Shaping a minibinder against HslJ

How can a helical protein grip a patch of strands built largely from small or polar side chains and bordered by acidic ones? That was the problem posed by this site on the heat shock protein HslJ from Agreia, where threonines, a valine and a phenylalanine lay among aspartates and glutamates. All structures and binding effects here were inferred by computation, not observed.

The target sequence: MTVLRRARVTATILLGVMVLSACTPGSSPGATNDAAPSPFVGGWAESAATGDTTITFDETGEFVGFDGCNTQNGSFVASGPGITLSITSATEVACSEDVWLEKVTSAHLDGDSLVMTDSSGAQLGRLLKTEP

The starting 94-residue binder: SSFSQEELDFIKEVVQMYQEEVNETVKTVRKRRGKNEELDELVFKFRQVFNIIILLINKLKRLGGNPDEELDRELRRKLKELVRLLKEIREFAQ

Backbone model:
């Protein structure tokens, strides 16, 4: 069982190495992407003392978030050391709460925190990585 | 075993109704009994699973009916988890 799983990962690496027979690992010309998972992928949430905002980013460049009232759907792309977010749809439940996720345009990491910012660069909120 | 577009739309409607119920339940319990760590943890887990379900539904809808057994299996597992969490939240709120 361990051998089969290592063989799958090894076969991926070995396939790349065998096909290229490269003198250098960097000569894998098919590796045009930075395939390492984005550090943003996964779930993030405000601390319980701060609020109810959550967001989950996936490996395909999409996200789903909850702002305390409504679900937000969108996409994200790398932008320098951070990401730019674009909301594409949201639910429209009546909301009497002050919410901020709909204003987000960008985010960056600050230690263990995801700092979410609006178009002026102002901080909207801070989220912590959720456990898997 | 694969989900149709109509089934995915229906599941999305149902889980959104569940989230609205959870949000109202949290407001009601907080008014009556104040903040509670056990409820907050259940709701936190529910919302994490909910976001994952919506992402899975969106991926399956983009496949346009092409089967993906791994995504199908993951969606079914997350739906079971969501329903379990909903039941626990309902029991807490009684």
């Amino acid at each position: 069982m361990t051998v089969l799983r290592r063989a799958r990962v090894t076969a991926t690496i070995l396939l790349g190495v065998m096909v290229l027979s490269a003198c250098t690992p960097g000569s894998s010309p098919g590796a045009t992407n930075d395939a390492a998972p984005s550090p943003f992928v996964g779930g993030w949430a405000e601390s319980a003392a701060t609020g109810d905002t959550t967001i989950t980013f996936d490996e395909t460049g999409e996200f789903v978030g909850f702002d305390g009232c409504n679900t937000q759907n969108g996409s994200f792309v790398a932008s320098g050391p951070g990401i730019t977010l674009s909301i594409t749809s949201a639910t429209e439940v009546a909301c009497s709460e002050d919410v901020w996720l709909e204003k987000v345009t960008s985010a960056h990491l600050d230690g263990d925190s995801l700092v979410m910012t609006d178009s002026s660069g102002a901080q909207l909120g801070r989220l912590l990585k959720t456990e898997p | 075993s694969s989900f149709s577009q109509e089934e995915l739309d229906f599941i999305k409607e149902v889980v959104q109704m569940y989230q609205e119920e959870v949000n109202e339940t949290v407001k009601t319990v907080r008014k009556r009994r104040g903040k509670n760590e056990e409820l907050d943890e259940l709701v936190f887990k529910f919302r994490q699973v909910f976001n994952i379900i919506i992402l899975l539904i969106n991926k399956l809808k983009r496949l346009g009916g092409n089967p993906d057994e791994e995504l199908d299996r993951e969606l079914r597992r997350k739906l079971k988890e969501l329903v379990r969490l909903l039941k626990e939240i309902r029991e807490f709120a009684q």

The binder met the target mainly through its second helix, with support from the first. Each trial edited the best binder so far, the incumbent, and was compared with it.

Trial 1. With isoleucine in place of Leu55, the predicted binding outlook was strongly negative. From the second helix, leucine had packed against target Thr56, Asp58, Glu62, Phe63 and Val64. Isoleucine lost Glu62 and Phe63, and the pose shifted, although binder Asn51 gained a hydrogen bond to target Thr56. The two side chains are isomers, but isoleucine branches nearer the backbone, which suggested that this patch was sensitive to shape.

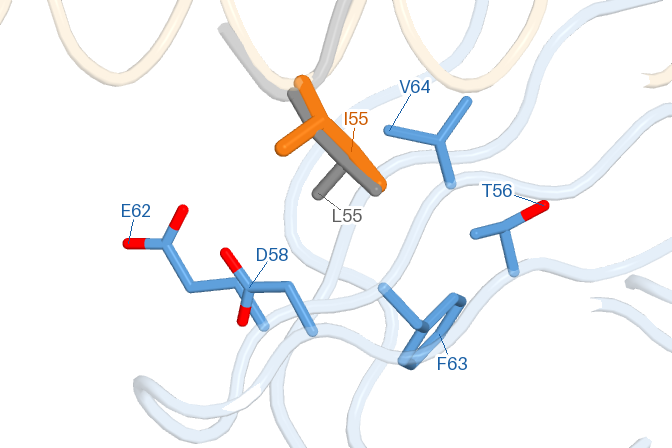
Isoleucine in place of Leu55 beside target Thr56, Asp58, Glu62, Phe63 and Val64, with the old side chain gray, the new one orange and target residues blue. The close-ups each come from a single predicted structure, whose polar contacts are dashed; some don't hold up in repeat predictions, and the text doesn't count them.

Trial 2. If glutamate went in place of Gln19, the incumbent was predicted to remain the better binder. This first-helix glutamine had rested on target Phe66 and hydrogen-bonded to Thr71, whereas glutamate only grazed them. The binder moved, losing contacts with target Val93, Ala48 and Asp52. A charge that is costly to strip of water probably suited the aromatic ring less well than a neutral amide.

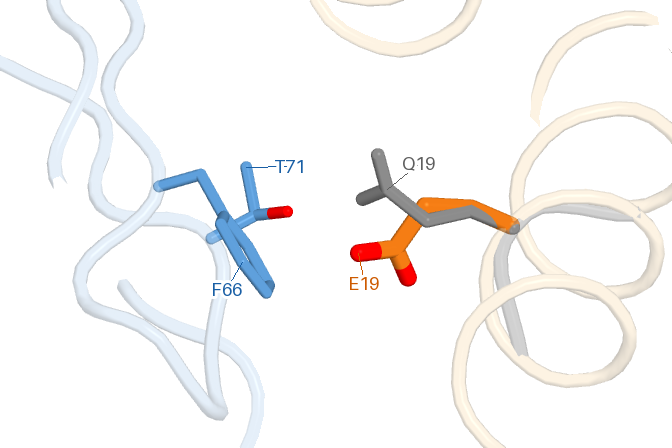
Glutamate in place of Gln19 near target Phe66 and Thr71, with the old binder overlaid on the new pose.

Trial 3. Aspartate in place of Lys59 shifted predicted binding unfavorably. The second-helix lysine had lain against target Asp58 and formed a salt bridge with target Glu59. Aspartate instead brought a negative charge close to Asp58, and the pose changed. Repulsion had probably replaced attraction, and a new hydrogen bond from binder Asn51 to target Thr56 did not compensate.

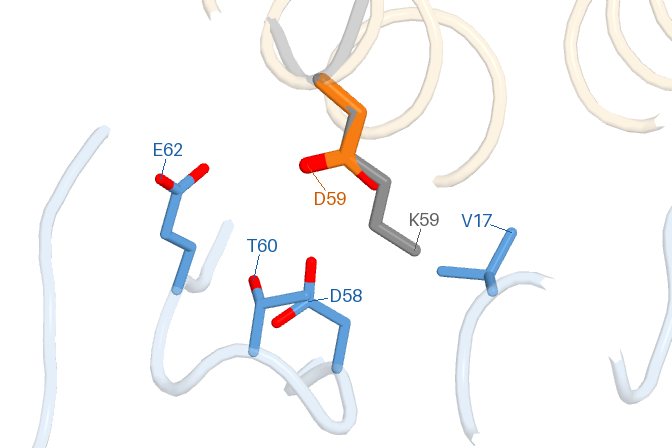
Aspartate in place of Lys59 near target Asp58, Thr60 and Glu62, with the old binder overlaid on the new pose.

Trial 4. For isoleucine in place of Phe44, the computed outlook was positive, and this design became the incumbent. The second-helix ring had packed on target Ala45 and Thr130; isoleucine merely brushed these and Glu46. As the pose adjusted, binder Asp40 reached target Ala48, binder Arg47 reached target Thr54, and binder Gln48 hydrogen-bonded to target Thr56, while binder Glu20 came away from target Val93. Removing the ring may have let the helix settle better against the strands.

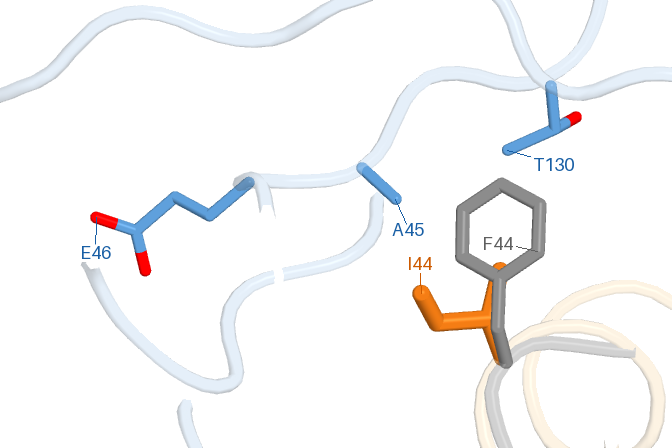
Isoleucine in place of Phe44 near target Ala45, Glu46 and Thr130, with the old binder overlaid on the new pose.

Trial 5. With valine in place of Asn23, isoleucine in place of Gln48 and proline in place of Glu69, the incumbent was predicted to be outperformed, and all three edits were carried forward. Val23, on the first helix, kept asparagine's contact with target Phe66. Ile48, on the second, gave up hydrogen bonds to target Thr56 and Thr130 and packed on Gly43, Thr54 and Thr130. Position 69, on the third, had no lasting target contact before or after. In the shifted pose, binder Ile44 settled on target Ala45 and binder Asn51 bonded to target Thr56. Nonpolar side chains plausibly suited the ring and the threonine methyl groups, but no single edit could be credited.

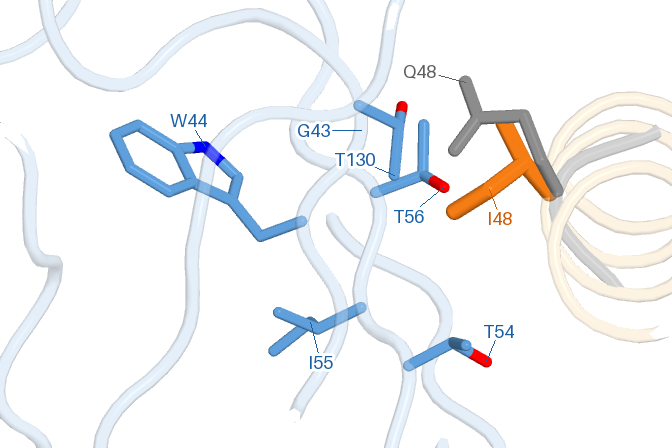
Isoleucine in place of Gln48 among target Gly43, Trp44, Thr54, Ile55, Thr56 and Thr130.

Trial 6. Tyrosine in place of Arg47, leucine in place of Ile48 and tyrosine in place of Leu55 together shifted predicted binding sharply for the worse. Arg47 had lain on target Thr54 and Phe66, Ile48 on target Gly43, Thr54 and Thr130, and Leu55 on its patch around target Val64. The variant could not be placed reliably, so its contacts were unknown. Two new rings on the second helix may have been hard to accommodate.

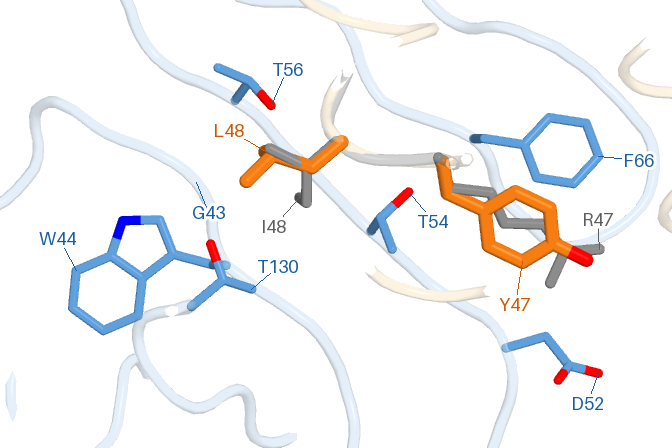
Leucine in place of Ile48 and tyrosine in place of Arg47, overlaid on the earlier design's pose near target Gly43, Thr54, Phe66 and Thr130.

Trial 7. For asparagine in place of Asp40, leucine in place of Ile44 and methionine in place of Arg47, the modelled outlook was negative. Asn40 stayed on target Ala48, Leu44 moved from target Ala45 to Ala48, and Met47 kept target Thr54 and Phe66. Hydrogen bonds to target Ala48 and Thr56 disappeared, while others formed to Thr71 and the Val64 backbone. The contacts gave no clear cause, though removing arginine's charge near an acidic surface may have contributed.

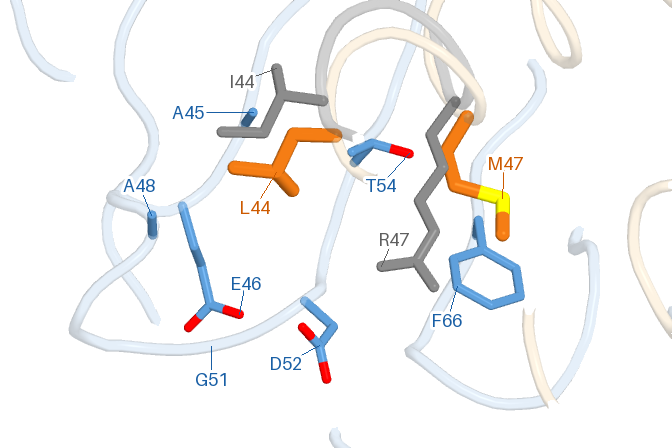
Leucine in place of Ile44 and methionine in place of Arg47 near target Ala45, Ala48, Asp52, Thr54 and Phe66.

Trial 8. If isoleucine went in place of Lys35, the incumbent was expected to be roughly matched, and it was kept. Lysine, in the loop between the first two helices, had touched target Ala48 and hydrogen-bonded to its backbone. Isoleucine made no persistent contact, and the pose shifted. Such a peripheral bond, competing with water, was probably worth little.

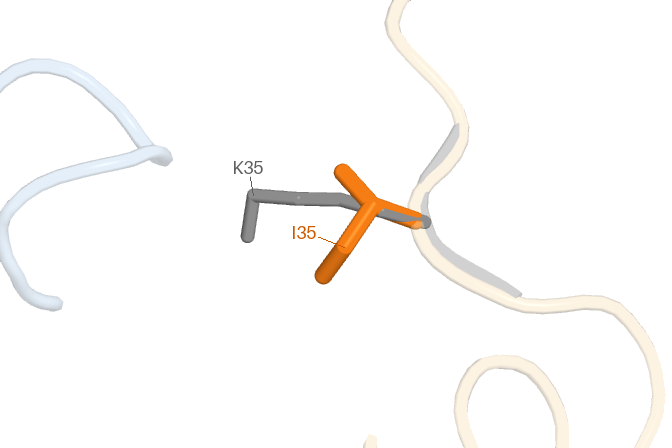
Isoleucine in place of Lys35, with the old binder overlaid on the new pose and no target residue near enough to draw.

Trial 9. Leucine in place of Gln19, tryptophan in place of Arg30 and histidine in place of Asp40 moved predicted binding unfavorably. Leu19 remained on target Phe66 and His40 on target Ala48, but Trp30, on the first helix, lost arginine's salt bridge to target Asp52 and found no steady partner. The pose shifted, adding backbone hydrogen bonds to target Asp52 and Val64. The missing charge pair was a plausible cause, though it was not tested alone.

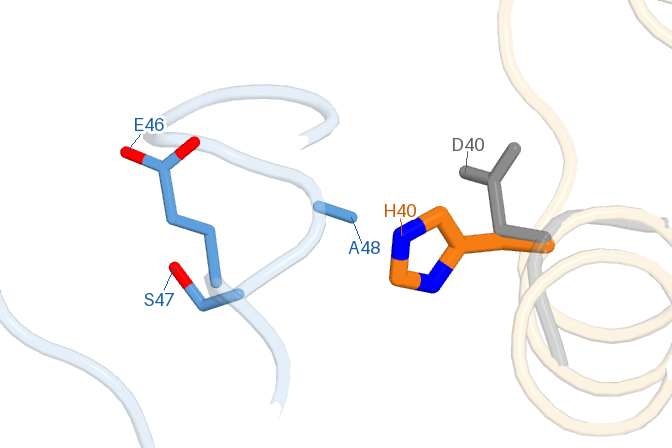
Histidine in place of Asp40 near target Glu46, Ser47 and Ala48, with the old binder overlaid on the new pose.

Trial 10. With methionine in place of Lys27, aspartate in place of Arg30 and tryptophan in place of Ile44, the predicted outlook was negative. The first two edits removed the first helix's salt bridges to target Glu97 and Asp52, and neither new residue held a contact. Trp44 lay on target Thr130 instead of Ala45, and binder Lys35 lost its bond to target Ala48. Lost attraction, added bulk or both could have been responsible.

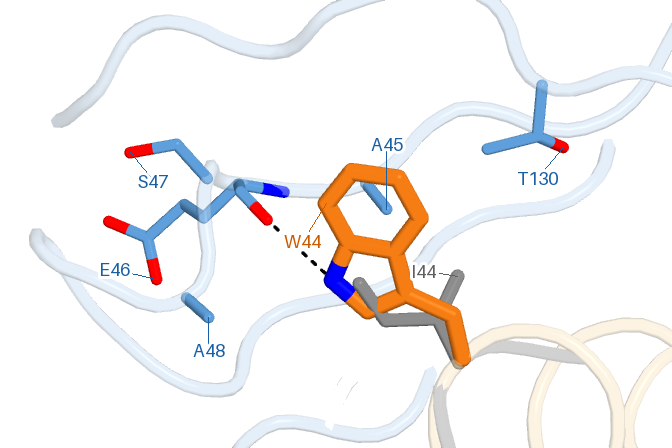
Tryptophan in place of Ile44 near target Ala45, Ala48 and Thr130, with the old binder overlaid on the new pose.

Trial 11. Given glutamate in place of Gln16, glutamine in place of Glu20 and glutamine in place of Lys61, the incumbent was predicted to be about equalled, and it stayed. The old residues at 16 and 20 had only skimmed target Thr91 and Val93. In a shifted pose, Glu16 hydrogen-bonded to target Thr71, while Gln20 packed on target Val93 and bonded to the Cys69 backbone. Position 61 stayed out of contact. The new bonds may simply have replaced equally good ones to water.

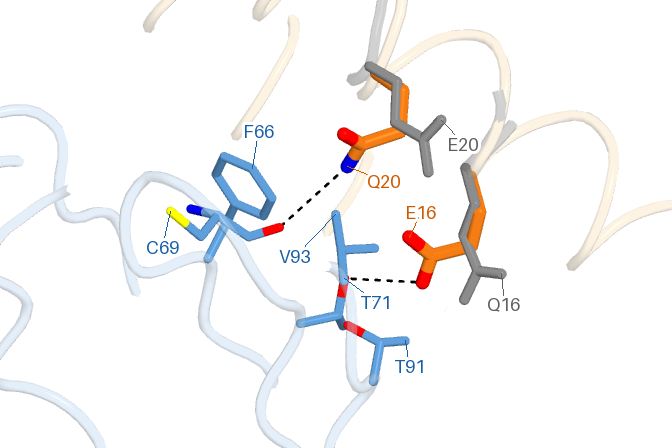
Glutamine in place of Glu20 and glutamate in place of Gln16 near target Phe66, Cys69, Thr71, Thr91 and Val93.

Trial 12. Tyrosine in place of Gln19, tyrosine in place of Lys27 and isoleucine in place of Leu55 greatly weakened predicted binding. Tyr19 stayed on target Phe66, but binder Val23 lost its contact with that ring. Tyr27 gave up the salt bridge to target Glu97, and Ile55 again failed to reach target Glu62. New contacts with target Asp52 and Thr130 did not compensate. Since Ile55 alone had been so costly in trial 1, it was the leading suspect.

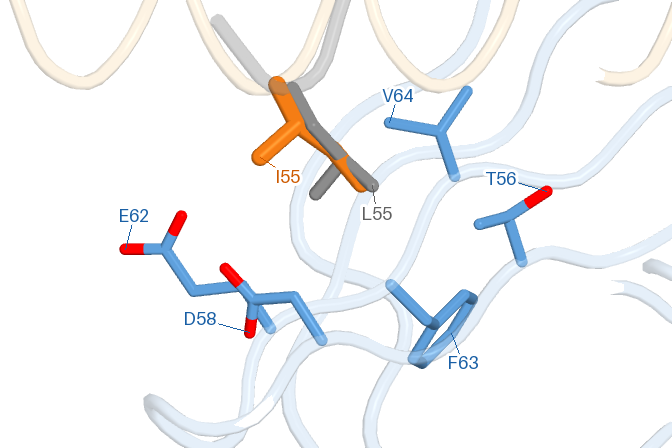
Isoleucine in place of Leu55 beside target Thr56, Asp58, Glu62, Phe63 and Val64.

Trial 13. For aspartate in place of Glu20, the computed outlook was neutral, and the incumbent stood. Glutamate had scarcely reached target Val93; the shorter aspartate kept no regular contact, and the pose moved. This first-helix position apparently had little to lose.

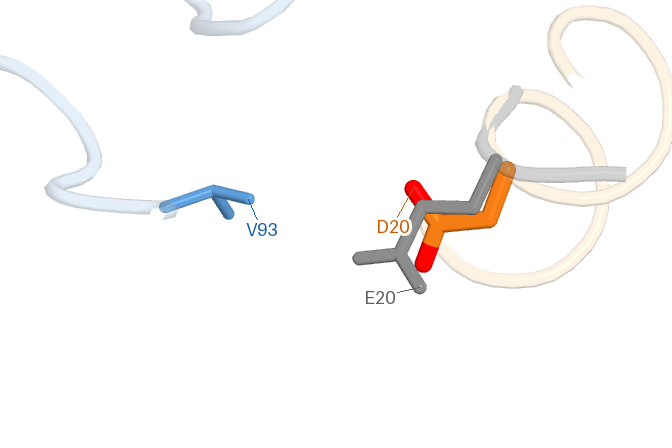
Aspartate in place of Glu20 near target Val93.

Trial 14. If phenylalanine went in place of Leu55, the incumbent was predicted to remain much the better binder. The ring kept all of leucine's partners, target Thr56, Asp58, Glu62, Phe63 and Val64, and added Phe57. The contacts therefore did not explain the loss. A rigid ring may have fitted poorly where leucine's forked tip had sat comfortably; touching more residues need not mean fitting them better.

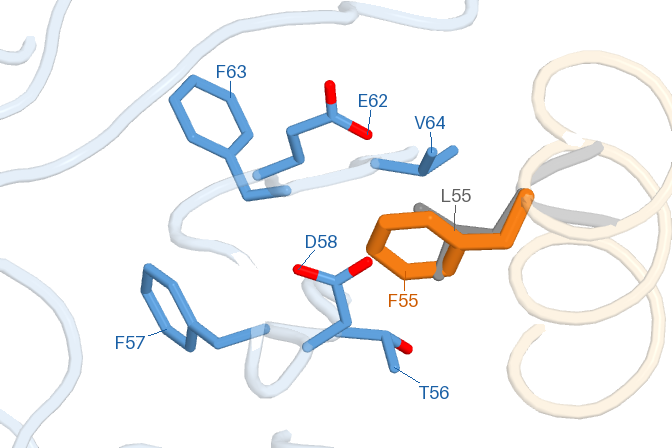
Phenylalanine in place of Leu55 near target Thr56, Phe57, Asp58, Glu62, Phe63 and Val64, with the old binder overlaid on the new pose.

Trial 15. Tryptophan in place of Ile44, isoleucine in place of Arg47 and methionine in place of Leu55 shifted predicted binding strongly for the worse. Trp44 left target Ala45 for Ser47 and Ala48, Ile47 retained target Thr54 and Phe66, and Met55 lost target Glu62 and Phe63. The pose changed, breaking the contact with target Gly43 and hydrogen bonds to Ala48 and Thr56. The result fitted a need for leucine's shape at 55, without isolating it.

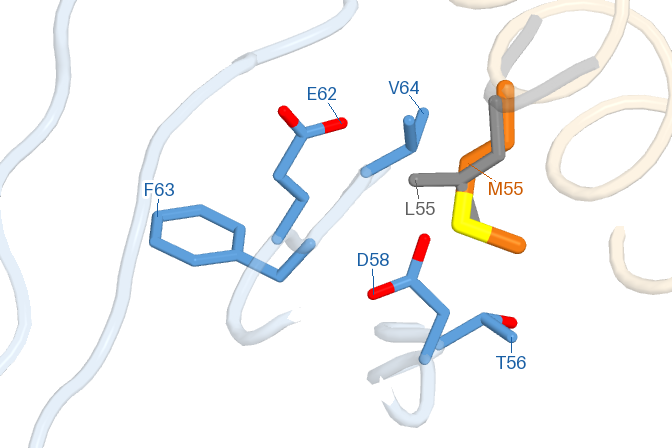
Methionine in place of Leu55 beside target Thr56, Asp58, Glu62, Phe63 and Val64.

Trial 16. With methionine in place of Gln19, tyrosine in place of Arg30 and histidine in place of Asn58, the modelled outlook was negative. Met19 stayed on target Phe66, and Tyr30 lost the salt bridge to target Asp52. On the second helix, His58 rested against target Asn73, to which asparagine had hydrogen-bonded. Binder Arg47 picked up target Asp52 in the shifted pose, but this apparently did not make up for the lost polar pairings.

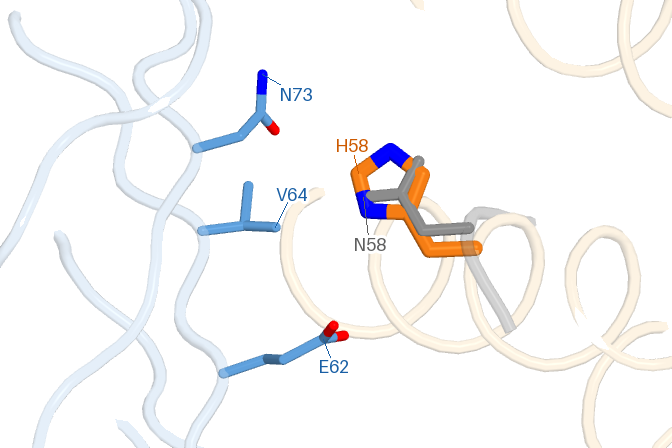
Histidine in place of Asn58 near target Glu62, Val64 and Asn73.

Trial 17. If arginine went in place of Asn58, predicted binding was about level with the incumbent's, so the edit was not kept. Arginine preserved the hydrogen bond to target Asn73, adding a salt bridge to Glu62 and a bond to the Phe63 backbone as the pose shifted. The cost of desolvating and immobilizing a long side chain may have cancelled those gains.

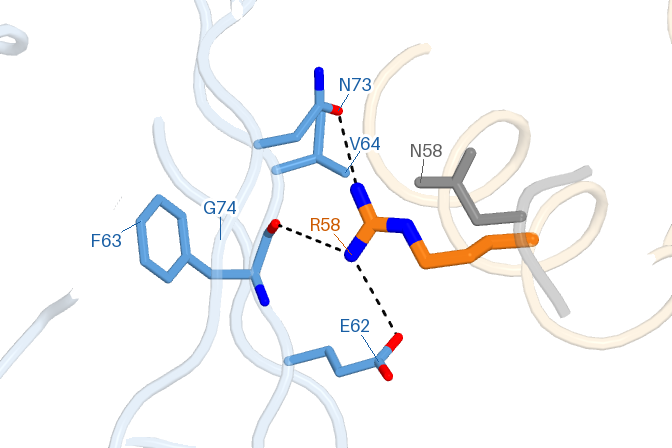
Arginine in place of Asn58 near target Glu62, Phe63, Val64, Asn73 and Gly74.

The best design overall came from trial 5 and carried Val23, Ile44, Ile48 and Pro69. It was predicted to bind far better than the start, with a confidently modelled interface.

Its sequence: SSFSQEELDFIKEVVQMYQEEVVETVKTVRKRRGKNEELDELVIKFRIVFNIIILLINKLKRLGGNPDPELDRELRRKLKELVRLLKEIREFAQ

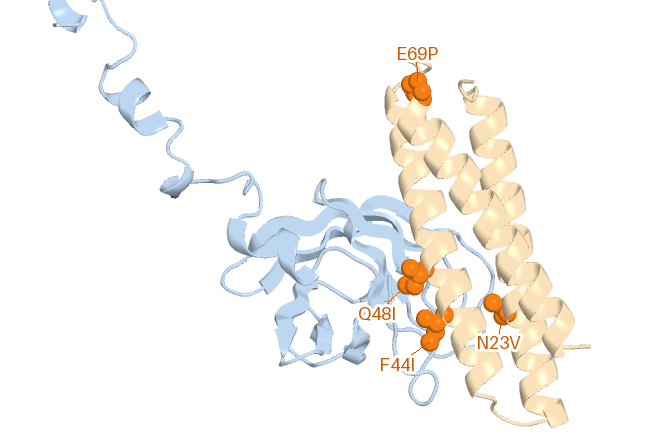
The final complex, with the target pale blue, the binder pale orange and side chains that differ from the start as orange spheres.

The predictions favored a binder whose second helix lay across the strands on moderately sized nonpolar side chains. Leu55 was the clearest requirement: isoleucine and phenylalanine were each very costly alone, and designs with tyrosine or methionine there fared similarly. Isoleucine was favored over phenylalanine at 44, while Ile48 and Val23 were supported only as part of a group. Binder Phe50 and Ile54 packed on target Thr71 and Val64, and binder Asn51 hydrogen-bonded to target Thr54 and Thr56, but none of the three was varied.

Around that core, the predictions favored neutral Gln19 against target Phe66, a hydrogen-bonding residue at 58 facing target Asn73, and positive charges facing the acidic border. Binder Lys59 paired with target Asp58, binder Arg62 with target Glu62, binder Arg30 with target Asp52, and binder Lys27 with target Glu97, while binder Arg47 lay on target Thr54 and Phe66. Of these positive residues, only Lys59 was tested alone. Positions 20 and 35 tolerated the changes tried. The predictions argued against acidic residues at 19 or 59, large rings at 44, and any of the tested departures from leucine at 55.